Scientist: The target is corrinoid adenosyltransferase: MGNRLSAIVTRTGDTGTTGMADGTRRAKNDIRVHCLGEIDELNAALGVTLSFLQDLPEKQVLIGVQHDLFDIGAELCQPGKTLIKQLHIDSIETSAAKFNEPLPALKEFILPGGSQAVAFLHLARTICRRVERSLVLLKETENLNPITGQYINRLSDLLFILARSVANRDPGSEVYWQSKYSRLGDE

The starting minibinder is: MKREKAIELAIASYPPEVRERMLEVLEERGVLEDDSDMSFEDSLELAQESGFKSFEELAEYVKQ

Structure prediction before any mutation:
């Protein structure tokens, strides 16, 4: 566990390279190494979010996601390994539908923020979108489990919905964007 | 997610009869012909493609 998750942070990285779980070495700016670090960062961002959540049902979903992110890290450390499967996608989509159902329809784009938990959920969402961009770059040159890309894509939408779910426990707390064009239309 | 899924989630809070009519308008205006991916955060753009400011505006339109 630890050696696979710490491939990026080993002392042998002082030469601008790091070891992989498959025994190869890669430059620290290698796209696969970037993806590993960003998955770790995303998981840490969820950890921060969790520290601000009380006993809410959203908390258990996020813990499940943290375990899935470890599995993605393991896949990235061992090219060709497949741990993320359709059932993981189905689980994310089921959670998204469940937490979305009681939410009010969107009237406008939402400003990201609010409580600490909501603000960090939105931050994690944007980190997740950066992970997705990095996985797109990775698959241009290396094999990637295509389900893992789909998982990360769906995860950013789940994080948006969970941020709304947490925010709407205080109805009316979400702040909508007010465009200059919309305000000028009132004149 | 797929545009169809984004629409499904975006209108989930409306009654079934209203949702059905909203989908009919979206289909008539060509919004459902595209199966590309999008973020759910941007789902409001789908109502705007059909000529409404929001799904709430579309819902009010179909109730008339």
């Amino acid at each position: 566990m630890g050696n696979r998750l710490s491939a990026i942070v080993t002392r042998t990285g002082d030469t601008g390279t790091t070891g992989m779980a498959d025994g190869t070495r890669r430059a620290k700016n290698d796209i696969r190494v970037h993806c590993l670090g960003e998955i770790d960062e995303l998981n840490a961002a969820l950890g921060v979010t969790l520290s601000f959540l009380q006993d809410l049902p959203e908390k258990q979903v996020l813990i499940g996601v943290q375990h899935d992110l470890f599995d993605i890290g393991a896949e990235l450390c061992q090219p060709g390994k497949t741990l993320i499967k359709q059932l993981h996608i189905d689980s994310i989509e089921t959670s998204a539908a469940k937490f979305n159902e009681p939410l009010p329809a969107l009237k406008e784009f939402i400003l990201p923020g609010g409580s600490q938990a909501v603000a960090f959920l939105h931050l994690a969402r944007t980190i997740c979108r950066r992970v997705e961009r990095s996985l797109v770059l990775l698959k241009e040159t290396e094999n990637l489990n295509p389900i893992t890309g789909q998982y990360i894509n769906r995860l950013s939408d789940l994080l948006f919905i969970l941020a709304r779910s947490v925010a709407n426990r205080d109805p009316g707390s979400e702040v909508y964007w007010q465009s200059k064009y919309s305000r000028l239309g009132d004149e | 997610m797929k545009r169809e899924k984004a629409i499904e989630l975006a209108i989930a809070s409306y009654p079934p009869e209203v949702r059905e009519r909203m989908l009919e308008v979206l289909e008539e205006r060509g919004v459902l012909e595209d199966d590309s991916d999008m973020s759910f955060e941007d789902s409001l753009e789908l109502a705007q493609e059909s000529g409404f400011k929001s799904f709430e505006e579309l819902a009010e339109y179909v109730k008339q």

Colleague: Every structure and change in binding here is predicted, not measured.

Scientist: How do the binder mutations methionine 38 to isoleucine and glutamate 45 to tyrosine look for binding?

Colleague: Promising: predicted binding improves. Tyr45 rests against the target's Phe109, which glutamate only grazed, while residue 38 still just brushes target Asp157. The aromatic pairing probably helps, though neither mutation is isolated. This variant becomes the reference, the design to build on and compare with.

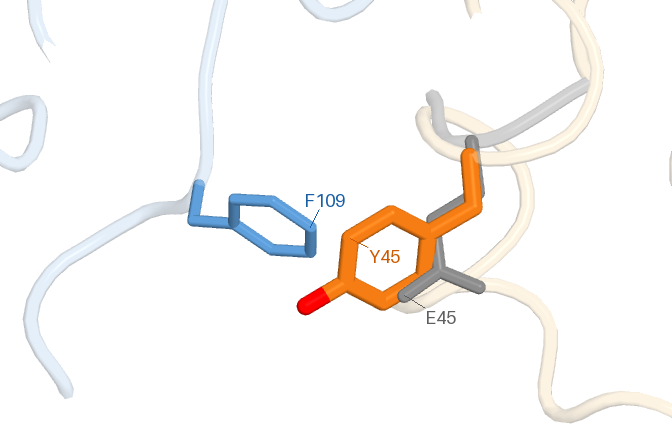
Glutamate 45 to tyrosine beside target Phe109, with the old side chain gray, the new one orange and target residues blue. Each close-up shows one of several predicted models, with close polar atoms joined by dashes; a bond that most other predictions lack is treated as absent in the text.

Scientist: Would serine 39 to proline with glutamate 56 to aspartate hurt the binder's grip?

Colleague: No, it is predicted to improve, so both stay. Pro39 settles against target Arg129, and Asp56 forms a salt bridge with target Lys107, partners the old residues hardly reached. Binder Asp37 also pairs with target Arg154. Either mutation could be responsible.

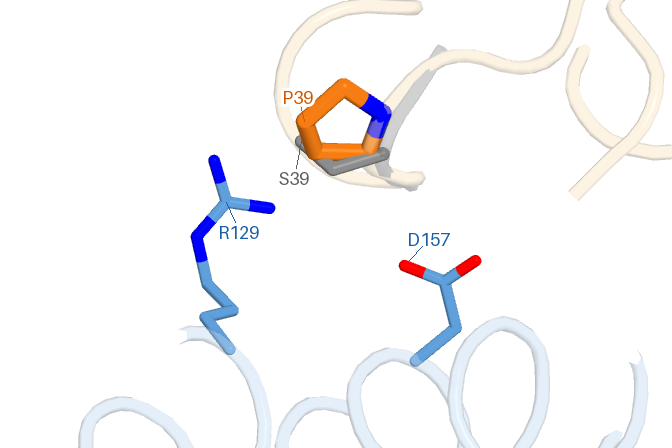
Serine 39 to proline, with target Arg129 and Asp157.

Scientist: Is leucine 44 to glutamate with lysine 53 to arginine better, worse or the same as the reference?

Colleague: Far worse, by prediction. Residue 44 keeps target Leu106 and Phe109 but loses Lys107 and Glu108, and residue 53 gains only glancing contacts. Placing a charge against greasy side chains is the likely cost.

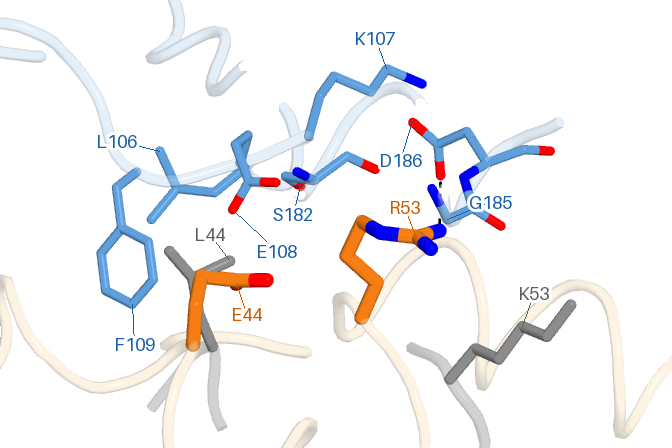
Leucine 44 to glutamate and lysine 53 to arginine, with target Leu106 through Phe109, Ser182 and Asp186.

Scientist: Claim: lysine 2 to glutamate with leucine 9 to isoleucine makes a better binder. Agree or disagree?

Colleague: Disagree; modelled binding is worse. Glu2 gains a salt bridge to target Arg154, but binder Asp37 loses its own. Residue 9 shifts its packing from target Ala97 to Asn100, so isoleucine's branching may fit less well.

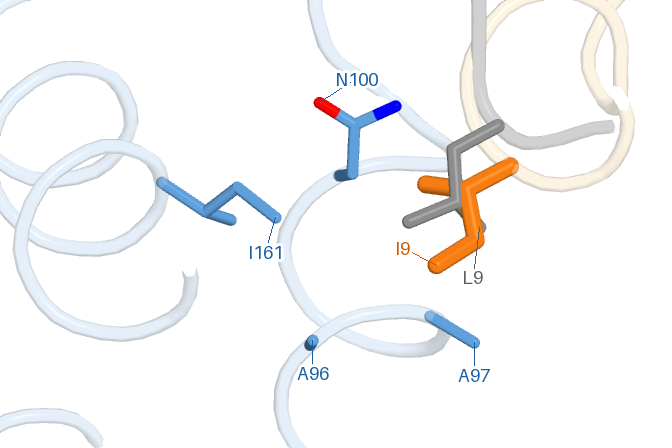
Leucine 9 to isoleucine, with target Ala97 and Asn100.

Scientist: What's the verdict on aspartate 42 to glutamate with tyrosine 45 to methionine?

Colleague: Neutral. Predicted binding is about unchanged, so the reference stands. Residue 42 still skims target Phe109, and Met45 lies against that ring as tyrosine did, suggesting a flexible hydrophobic chain can serve here.

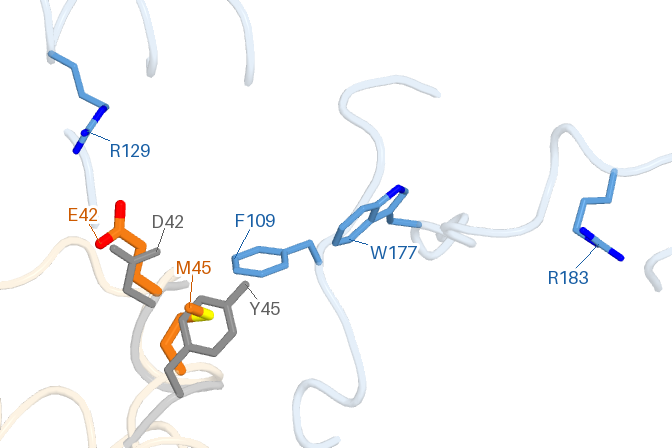
Tyrosine 45 to methionine and aspartate 42 to glutamate, with target Phe109, Arg129, Trp177 and Arg183.

Scientist: How's binding affected by proline 39 to threonine with aspartate 56 to proline?

Colleague: Negatively, in the prediction. Thr39 scarcely reaches target Arg129. Pro56 lies along target Ala105 through Lys107 but gives up the salt bridge, and binder Met1 loses a backbone hydrogen bond to target Asp157. The new packing apparently cannot compensate.

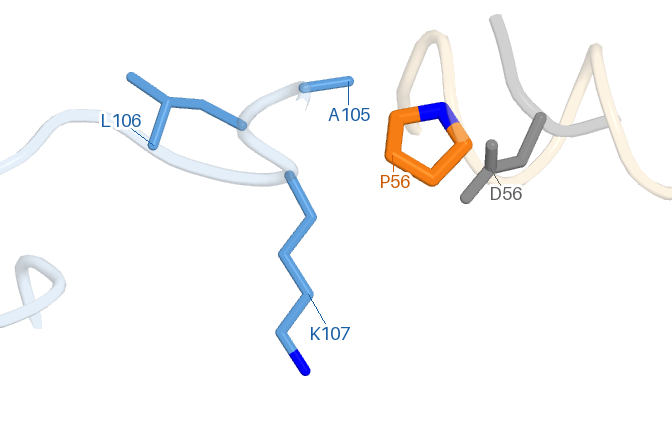
Aspartate 56 to proline, with target Ala105, Leu106 and Lys107.

Scientist: How does proline 39 to serine with tyrosine 45 to glutamate look?

Colleague: Poor; predicted binding deteriorates sharply. Restoring these starting residues reduces the packing against target Arg129 and Phe109 to faint contact, suggesting that at least one of those interactions matters considerably.

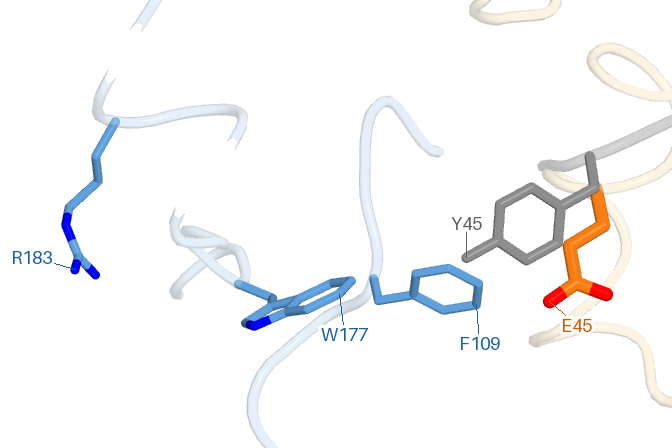
Tyrosine 45 to glutamate, with target Phe109, Trp177 and Arg183.

Scientist: Would phenylalanine 40 to tyrosine hurt the grip?

Colleague: No, binding is expected to hold steady. Either ring sits against target Asp157, Phe160 and Ile161, with the backbone hydrogen bond to Asp157 intact. The hydroxyl seems to add nothing, and the reference keeps Phe40.

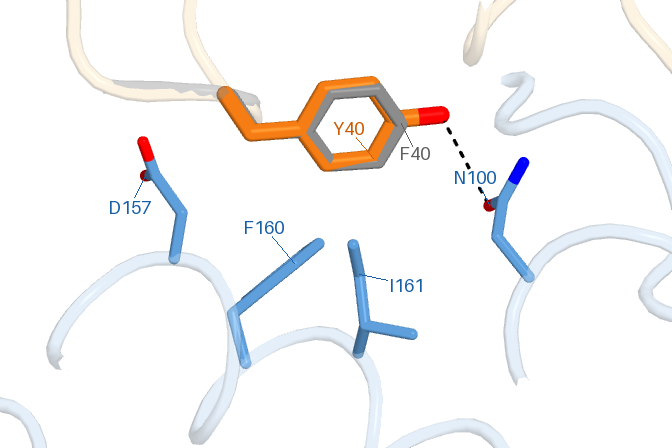
Phenylalanine 40 to tyrosine, with target Asp157, Phe160 and Ile161.

Scientist: Is isoleucine 38 to asparagine with proline 39 to glutamate better, worse or the same?

Colleague: Much worse, as computed. The variant cannot be placed reliably on the target, so its contacts offer no explanation. Losing proline's rigidity and its contact with target Arg129 is one possibility.

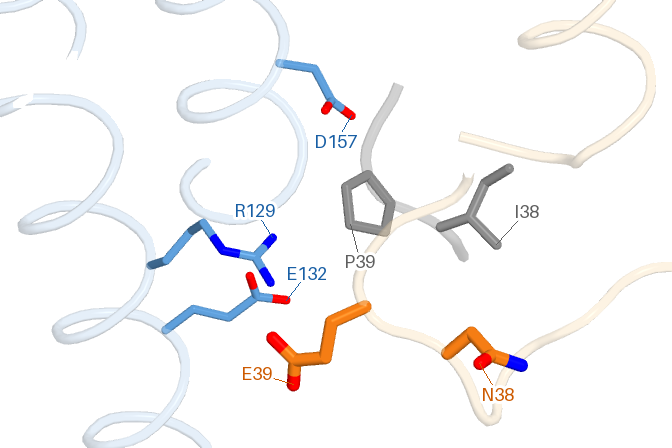
Proline 39 to glutamate and isoleucine 38 to asparagine, overlaid on the earlier design's pose near target Arg129, Glu132 and Asp157.

Scientist: Claim: glutamate 4 to arginine with serine 54 to asparagine beats the reference. Agree or disagree?

Colleague: Agree, it is predicted to bind better, and both carry forward. Where serine had no lasting contact, Asn54 leans on target Lys107 and hydrogen bonds to its backbone. Binder Glu41 also gains a salt bridge with target Arg129, while the binder's Asp37 loses its bridge. Residue 4 has no stable partner either way, but an indirect contribution remains possible.

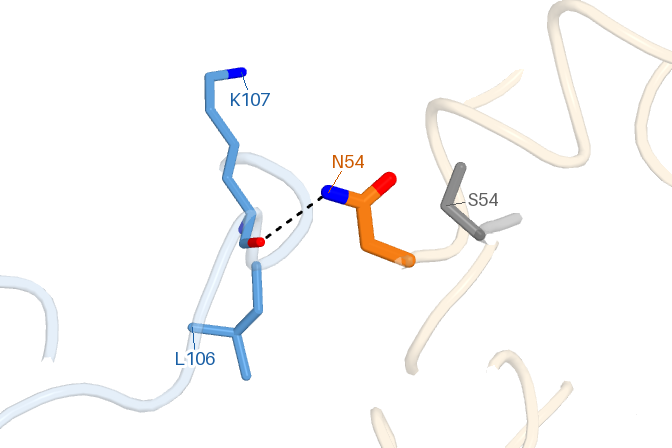
Serine 54 to asparagine, with target Leu106 and Lys107.

Scientist: What's the verdict on tyrosine 45 to glutamine with aspartate 56 to tyrosine?

Colleague: Unfavourable, with weaker predicted binding. Gln45 still meets target Phe109, though a polar amide probably suits that ring less. Tyr56 trades the salt bridge with target Lys107 for packing. Either could contribute.

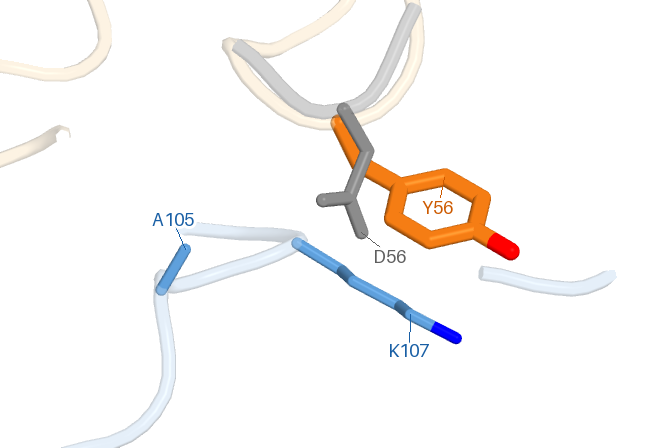
Aspartate 56 to tyrosine, with target Ala105 and Lys107.

Scientist: How's binding affected by tyrosine 45 to phenylalanine with aspartate 56 to glycine?

Colleague: It isn't, really, in the model, so the reference stays. Phe45 maintains contact with target Phe109, while Gly56 lets go of target Lys107. That salt bridge appears dispensable in this combination.

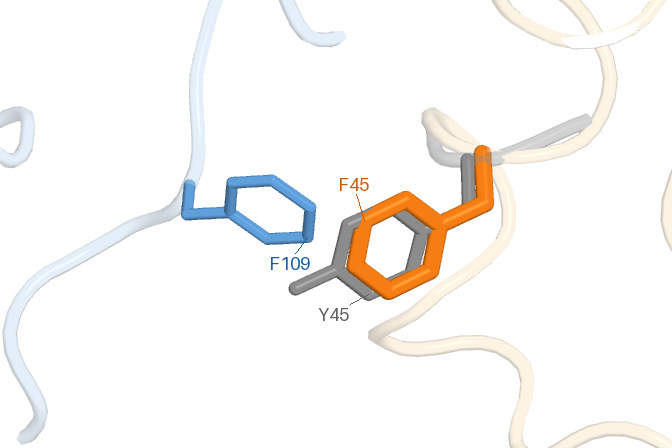
Tyrosine 45 to phenylalanine, with target Phe109.

Scientist: How does serine 43 to methionine look?

Colleague: Promising: computed binding improves, giving a new reference. Serine hardly reached target Leu106, whereas methionine nestles against it. This mutation acts alone, probably by covering more hydrophobic surface with its longer chain.

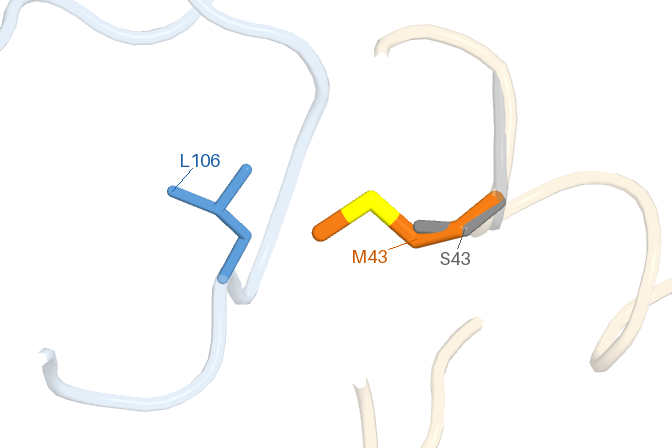
Serine 43 to methionine, with target Leu106.

Scientist: Would tyrosine 45 to phenylalanine alone hurt the grip?

Colleague: Yes, it is predicted to weaken binding. Both rings lie against target Phe109, so the contacts don't explain the loss. The earlier neutral variant had Gly56 and Ser43, so context may matter.

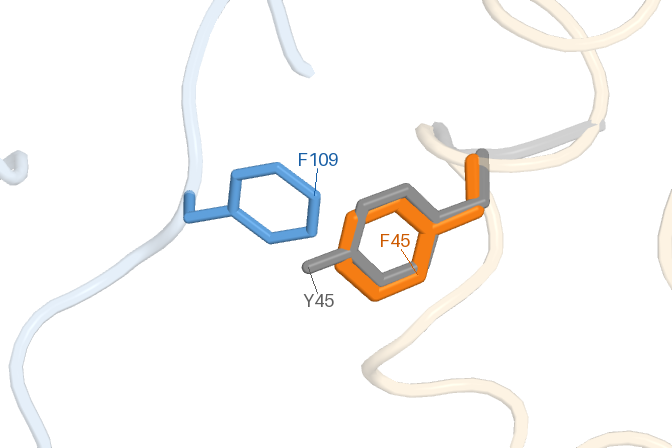
Tyrosine 45 to phenylalanine beside target Phe109.

Scientist: Is phenylalanine 40 to methionine better, worse or the same?

Colleague: Worse, by prediction. Met40 retains target Asp157 and Phe160 but loses Ile161, and binder Met43 slips off target Leu106. A broad ring seems to fill this site better than a slender chain.

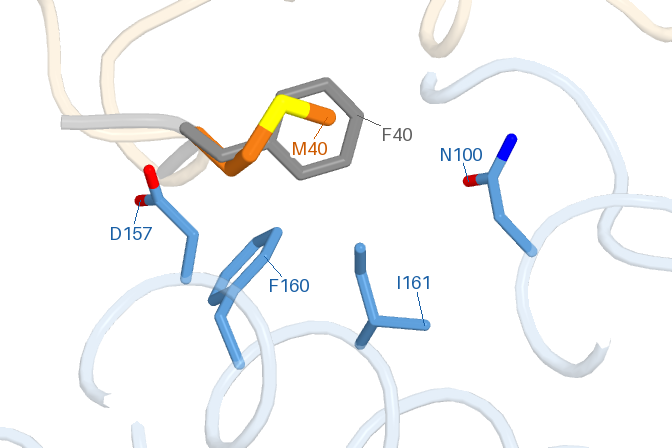
Phenylalanine 40 to methionine, with target Asp157, Phe160 and Ile161.

Scientist: Claim: tyrosine 45 to tryptophan makes a better binder. Agree or disagree?

Colleague: Disagree; it is expected to bind worse. Tryptophan contacts target Phe109 as tyrosine does, leaving the cause unclear. Aromatic character alone seems insufficient.

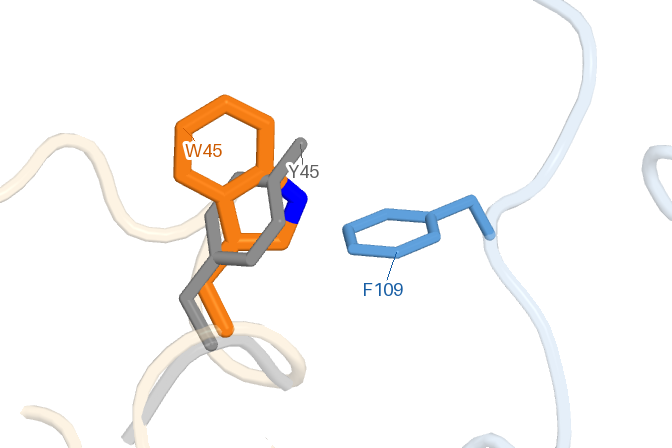
Tyrosine 45 to tryptophan, with target Phe109.

Scientist: What's the verdict on leucine 9 to arginine?

Colleague: Unfavourable, with far weaker predicted binding. Arg9 keeps the backbone hydrogen bond to target Asn100 and reaches the target's Ala96 and Glu93 backbone, but leaves Ala97. Isoleucine lost that contact too, suggesting leucine's nonpolar fit is worth more than an added hydrogen bond.

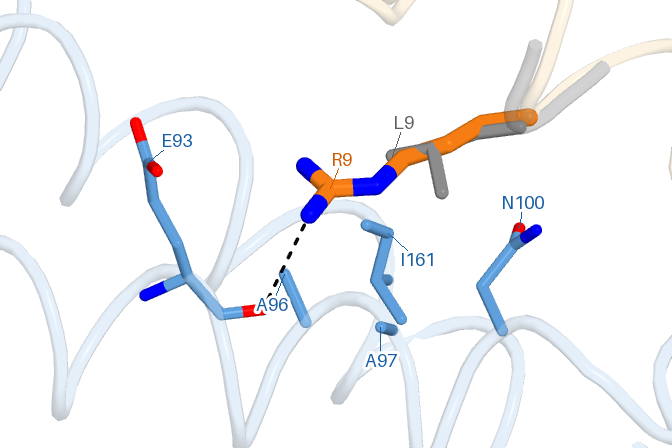
Leucine 9 to arginine, with target Glu93, Ala96, Ala97 and Asn100.

Scientist: How's binding affected by serine 13 to glutamate with phenylalanine 40 to valine?

Colleague: Very negatively, in the prediction. Glu13 replaces faint contacts with a salt bridge to target Lys107, but Val40 loses target Ile161, and binder Leu9 comes away from target Ala97 and Asn100. Valine may be too small, though the two effects can't be separated.

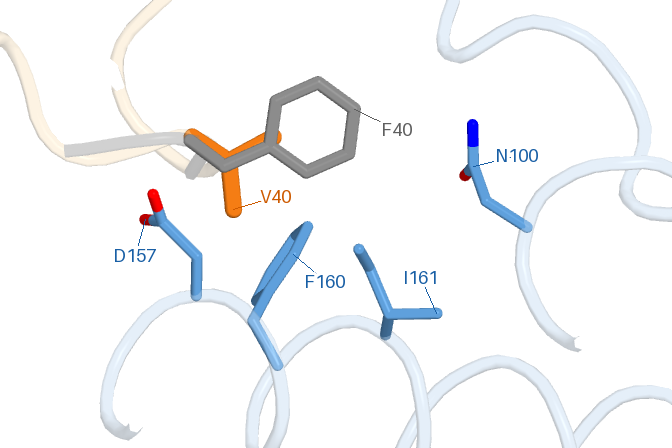
Phenylalanine 40 to valine, with target Asp157, Phe160 and Ile161.

Scientist: Which design is best overall?

Colleague: The reference carrying Arg4, Ile38, Pro39, Met43, Tyr45, Asn54 and Asp56. It is predicted to bind far better than the start, with a confidently modelled interface: MKRRKAIELAIASYPPEVRERMLEVLEERGVLEDDSDIPFEDMLYLAQESGFKNFDELAEYVKQ

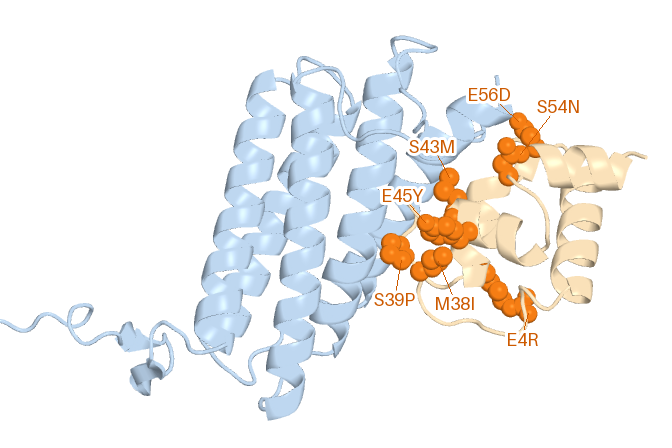
The final complex, with the target pale blue, the binder pale orange and side chains that differ from the start as orange spheres.

Scientist: What does this target want from a binder?

Colleague: The predictions favour well-fitted hydrophobic contacts: leucine at binder position 9 against target Ala97, phenylalanine or tyrosine at 40 against target Phe160 and Ile161, and methionine at 43 against target Leu106. Binder Leu44 and Tyr45 cover target Phe109, and binder Pro39 appears to suit target Arg129.

Polar contacts complete the interface. The binder's Met1 backbone bonds to target Asn153 and Asp157, its Glu41 pairs with target Arg125 and Arg129, and its Lys53 with target Asp186. Its Asn54 and Asp56 hold target Lys107, though the aspartate may be replaceable.

The predictions discourage arginine at binder position 9, smaller nonaromatic residues at 40, and phenylalanine or tryptophan as lone replacements at 45. Paired mutations also argue against glutamate at 39, 44 or 45, and against gaining a salt bridge at the expense of hydrophobic packing.